# Redesigning a nanobody against GlcNAc-PI de-N-acetylase

A phenylalanine set between a proline and a leucine marks a surface loop of the target, GlcNAc-PI de-N-acetylase from Chloroflexota. Around it lie a proline-rich loop, short strands and an aspartate-rich helix. The binder is a 120-residue nanobody.

Target sequence: MCYNIIMKWIFLSPHLDDVVYSCGGFIWDLTNAGQDVEVWTICGADPPPGSLSPFATSLHSDWGLAENAYQIRRAEDQSALGILGAKSRYLPFLDCIYRQSSGGQFFYDSEQAIFGGLDVSESGLIDDLTADLESDIHGDYRVVAPLGIGNHVDHELTRKAANRLSRSASYYADYPYAWESEGVETLNFMENSPEWNNELFQITENSLEKWFLAARTYQSQISTFWEDENELRTEIREFSNSLEGIKLWEAIEN

Starting nanobody: EVQLVESGGGLVQAGGSLRLSCAASGFNRRVGVFYWYRQAPGKEREWVAAIESEASHAYADSVKGRFTISRDNSKNTVYLQMNSLKPEDTAVYYCNVMISEDEDEIYRYWGQGTQVTVSS

All structures and binding outcomes here come from computation, and none has been measured. Numbering runs sequentially along each chain, with no antibody numbering scheme. Every replacement is in the nanobody, and each trial is compared with the reference, the best design up to that point.

## Trial 1: D102N/E103P/I106L

What follows from removing two CDR3 acids and reshaping an isoleucine?

The combination is predicted to be neutral, so the starting design remains the reference. N102 loses the salt bridge to target R89, and P103, like the glutamate, only grazes the target. L106 still rests on target Y90 but leaves P92. The salt bridge appears dispensable, unless another change offsets its loss.

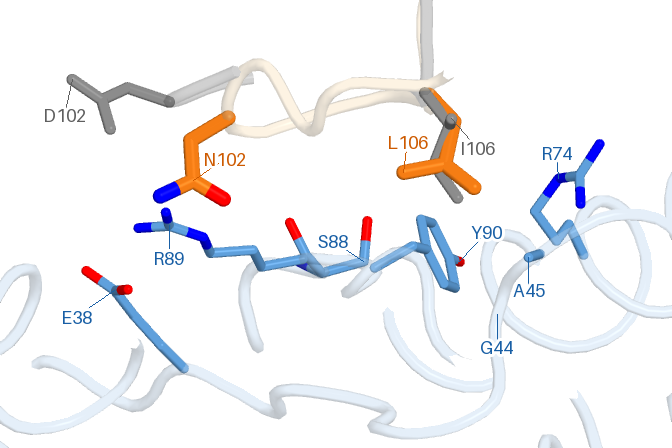
I106L and D102N near target S88, R89 and Y90, with old side chains gray, new ones orange and target residues blue. Dashes in these pictures mark polar contacts in a single prediction; the text follows the consensus of the predictions, so the two can differ.

## Trial 2: V31S

How does a serine compare with valine in CDR1?

V31S is predicted to boost binding and becomes the reference. The valine had no lasting contact, whereas S31 lies against target F93 and hydrogen-bonds to target D132 through backbone and side chain. The salt bridge to D132 passes from nanobody R30 to R29. A small hydroxyl group probably suits this spot between a ring and a carboxylate.

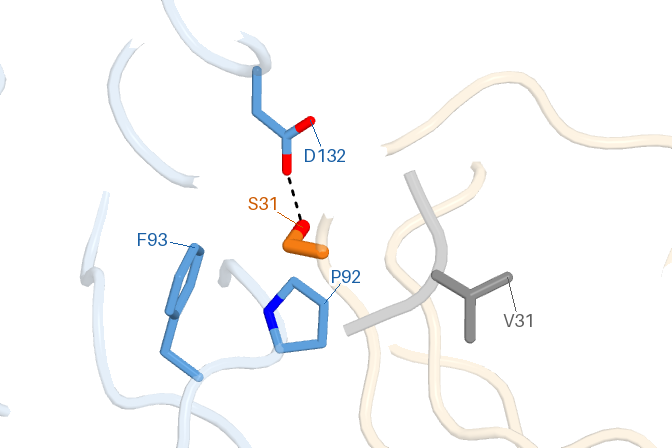
V31S beside target P92, F93 and D132, with the old binder laid onto the new pose.

## Trial 3: E52Q/A58S/E103L

What happens when two CDR2 replacements accompany a leucine in CDR3?

Together they are predicted to be beneficial, and all are kept. Q52 retains the glutamate's contacts with target F93, L94 and L125 and adds a hydrogen bond to the P92 backbone, plausibly because an amide can donate where a carboxylate cannot. S58 loosens against target P48 and Q100. E103 sat near the like charge of target E38, while L103 packs against E38, K87 and R89. Relieving that repulsion may help, but no replacement is tested alone.

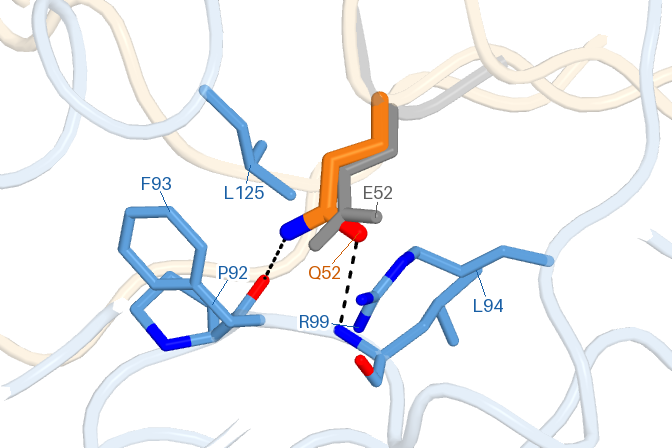
E52Q among target P92, F93, L94 and L125.

## Trial 4: Y35W/D104N

What comes of a larger ring in CDR1 and an amide in CDR3?

The pair is predicted to boost binding and joins the reference. W35 stays on target P48 but gives up the tyrosine's contact with P49 and its hydrogen bond to the D46 backbone. N104 preserves the aspartate's hydrogen bonds to target Q78 and S88, which evidently need no charge. The contacts do not explain the gain.

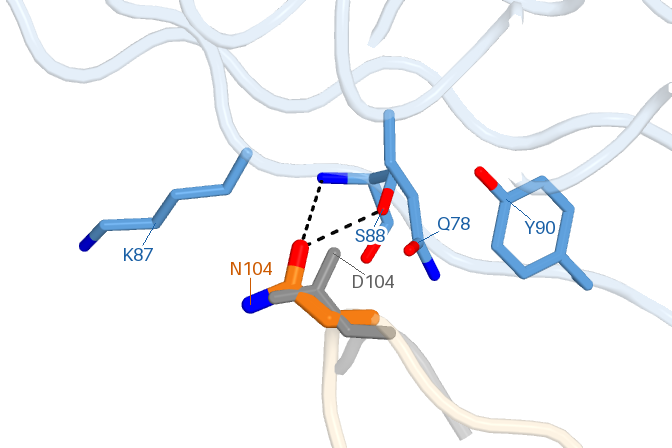
D104N beside target Q78, K87, S88 and Y90.

## Trial 5: H57M

Can methionine stand in for this CDR2 histidine?

The replacement is predicted to be neutral and is not kept. M57 maintains the backbone pairing with target Q100 and the packing on S102, and also touches S101. A main-chain hydrogen bond is probably indifferent to this swap.

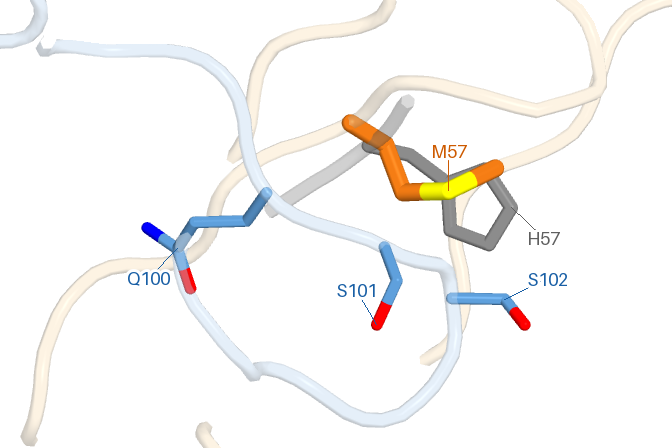
H57M along target Q100, S101 and S102.

## Trial 6: G32A/A55S/S56T

What do a methyl group in CDR1 and two small changes in CDR2 do?

A boost in binding is predicted, and this design becomes the reference. A32, like the glycine, only brushes target P92, while S55 loses the alanine's packing on target S121. Where serine made glancing contacts, T56 packs against target R99 and hydrogen-bonds to E122. Threonine's methyl and hydroxyl offer a plausible explanation, though its share cannot be separated.

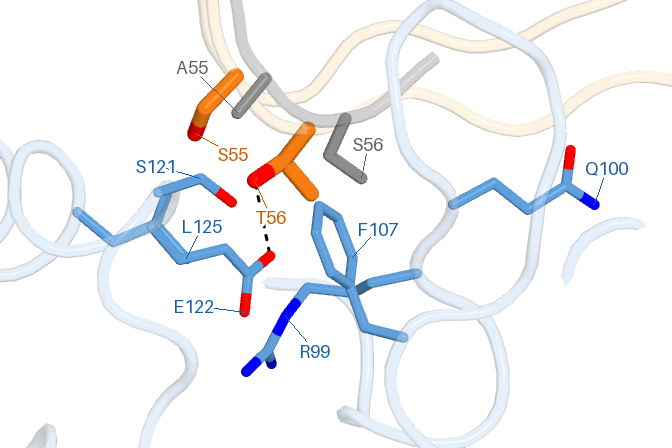
A55S and S56T near target R99, S121 and E122.

## Trial 7: W35Y/E101Y/D102Y

How does the design fare with one new tyrosine in CDR1 and two in CDR3?

The set is predicted to be deleterious and is dropped. W35 covered target P47, P48 and L94, but Y35 packs only against P49, and framework W47 slips off target P48 and S51. Neither CDR3 tyrosine finds a stable partner, much like the acids before them. Poorer coverage of the proline-rich loop may be the cost.

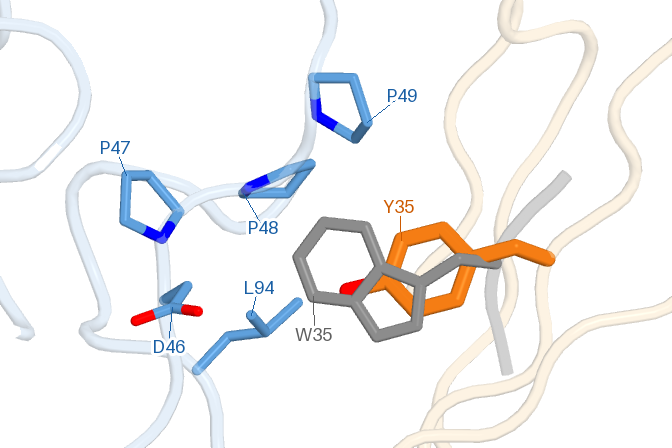
W35Y beside target P47, P48, P49 and L94.

## Trial 8: R30P/S31K/S58A

What results from proline and lysine in CDR1, with alanine back in CDR2?

These replacements are predicted to diminish binding, and the reference stands. R30 packed on the target helix, formed a salt bridge with D128 and made a backbone hydrogen bond to D132. P30, lacking both charge and a backbone NH, holds none of this. K31 touches target D132 but loses serine's hydrogen bonds and the F93 contact. A58 still meets target P48, so suspicion falls on CDR1.

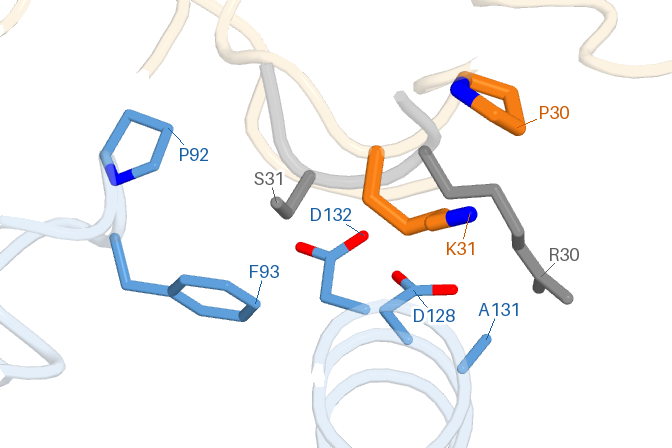
S31K and R30P facing target F93, D128, A131 and D132.

## Trial 9: R29F/S58A/S100T

What is the effect of changing one position in each CDR?

Binding is predicted to diminish, so none is kept. R29, although near the positive target R89, formed salt bridges with D132 and D136, whereas F29 has no stable contact. A58 remains on target P48. In CDR3, T100 keeps the hydrogen bond to the target Y90 backbone but trades the one to R89 for packing. Nanobody S31 also loses part of its hold, so a looser grip on the acidic helix may be responsible.

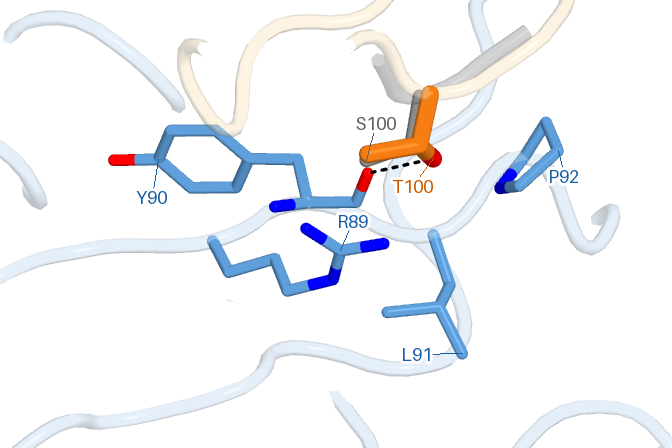
S100T beside target R89, Y90 and P92.

## Trial 10: I99L

Does side-chain branching matter at this CDR3 position?

I99L is predicted to leave binding about the same and is set aside. Isoleucine only skims target P92, and leucine makes no lasting contact. Nanobody Q52 loses its hydrogen bond to the P92 backbone, apparently at little cost.

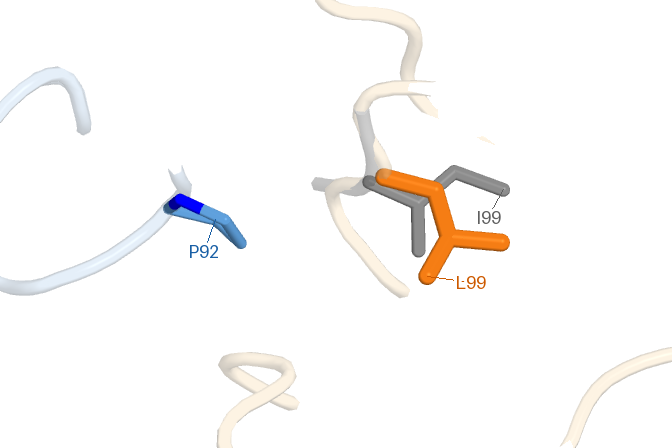
I99L near target P92.

## Trial 11: S31D/W35S/N104V

What happens with aspartate and serine in CDR1 and valine in CDR3?

The prediction is deleterious, and the reference is unchanged. D31 touches target P92 and F93 and keeps its backbone hydrogen bond to D132, but now sets a negative charge beside that aspartate. S35 loses the tryptophan's packing on target P47, P48 and L94. V104 leans on target R89, forfeiting the hydrogen bonds to Q78 and S88. Any of these could contribute.

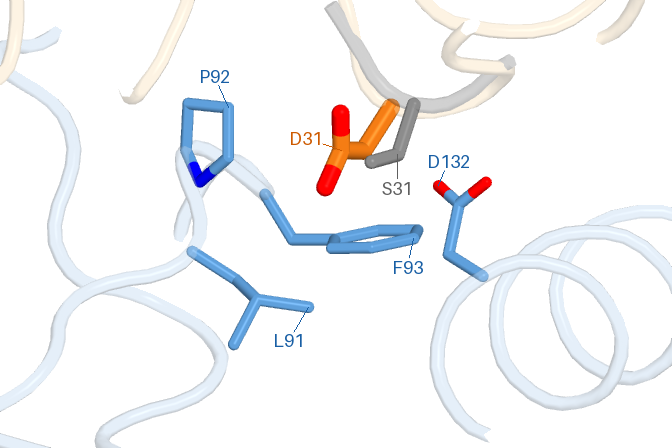
S31D near target P92, F93 and D132.

## Trial 12: R30S/S53D/Y59H

How does a CDR1 serine combine with aspartate and histidine in CDR2?

The combination is predicted to diminish binding sharply and is rejected. No reliable pose emerges, so the new contacts are unknown. In the reference, R30 pairs with target D128, S53 lies close to that same acid, and Y59 contacts target S51, Q100 and G104. Removing a positive charge while adding a negative one could repel the acidic helix.

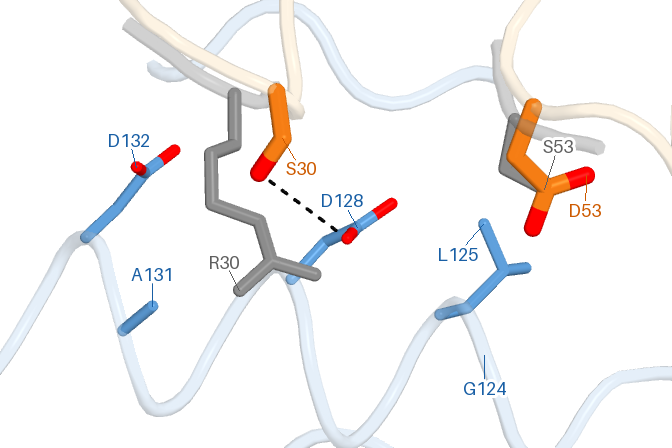
R30S and S53D near target L125, D128 and D132.

## Trial 13: V33L

What does one more carbon do at this CDR1 position?

V33L is predicted to be beneficial and becomes the reference. Valine packed against target P92, while leucine reaches L94, which nanobody W35 now leaves. Nanobody Y59 gains a hydrogen bond to the target S102 backbone. The longer side chain may fit this nonpolar patch better.

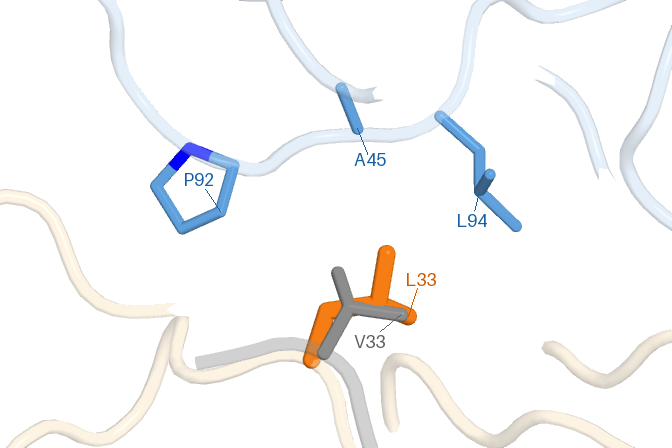
V33L near target A45, P92 and L94.

## Trial 14: W35Y

What does tyrosine do at this CDR1 position when introduced alone?

It is predicted to diminish binding, so tryptophan stays. Both rings rest on target P48, and Y35 even adds a hydrogen bond to the D46 backbone. However, nanobody S58 leaves target P48, and Y59 loses its bond to target S102. The larger ring may seat the surrounding interface better, and an added hydrogen bond is no guarantee of improvement.

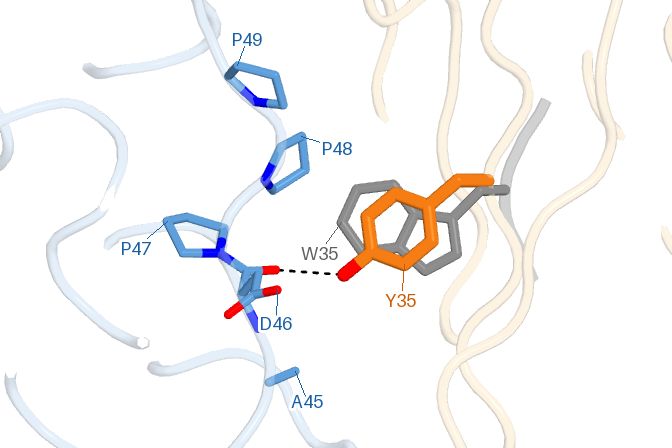
W35Y beside target D46, P47, P48 and P49.

## Trial 15: R30V/S31L/Q52E

What comes of two aliphatic residues in CDR1 and glutamate in CDR2?

They are predicted to be strongly deleterious and are discarded. V30 touches target D128 without arginine's salt bridge or its backbone bond to D132. L31 packs on target F93 and D132 but loses serine's hydrogen bonds. E52 keeps the bond to the target L94 backbone and loses the one to P92. Nonpolar contact seems a poor substitute for polar partners on the helix, though the effects are not separated.

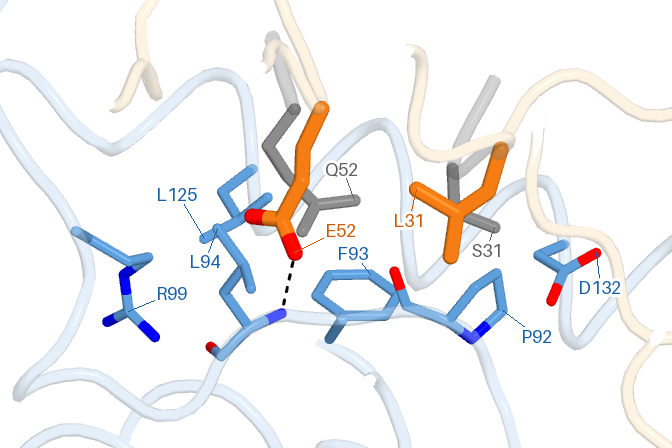
Q52E and S31L near target P92, F93, L94 and D132.

## Trial 16: Y59Q/I99W

What follows when CDR2 loses an aromatic ring and CDR3 gains one?

The pair is predicted to be neutral and is not kept. Q59 loses the tyrosine's contacts with target S51, Q100, S102 and G104, while W99 only grazes target R89 and P92. New packing elsewhere, including nanobody W35 on target P47, may compensate.

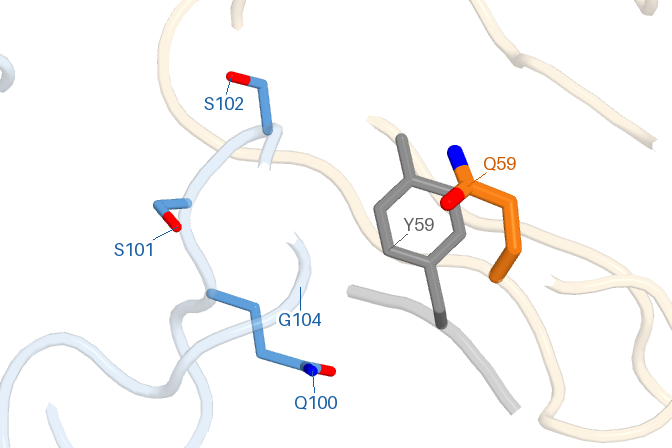
Y59Q beside target Q100, S101, S102 and G104.

## The final design

The best design comes from trial 13 and carries V31S/G32A/V33L/Y35W/E52Q/A55S/S56T/A58S/E103L/D104N. Its interface is modelled with confidence, and it is predicted to bind far better than the starting nanobody.

Final sequence: EVQLVESGGGLVQAGGSLRLSCAASGFNRRSALFWWYRQAPGKEREWVAAIQSESTHSYADSVKGRFTISRDNSKNTVYLQMNSLKPEDTAVYYCNVMISEDLNEIYRYWGQGTQVTVSS

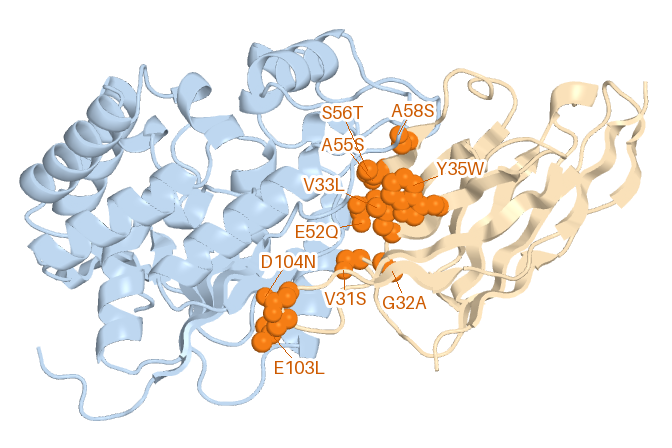
The final complex, with the target pale blue, the binder pale orange and side chains that differ from the start as orange spheres.

## What this target wants

At the target's acidic helix (D128, D132, D136), the predictions favor arginines at nanobody positions 29 and 30 and a small hydrogen-bonding residue at 31. Against target L94 and P48, they favor leucine at 33 and tryptophan at 35, supported by framework W47. Single replacements back the choices at 31, 33 and 35, while the case for the arginines rests on combined trials.

Combined trials also favor glutamine at nanobody position 52 for the backbone around target F93, threonine at 56 for target R99 and E122, leucine at 103 beside target E38, and asparagine at 104 for target Q78 and S88. Nanobody positions 57 and 99 tolerate the replacements tried.

The predictions argue against stripping positive charge from CDR1, placing acids near the target's aspartates, enlarging S31 or shrinking W35.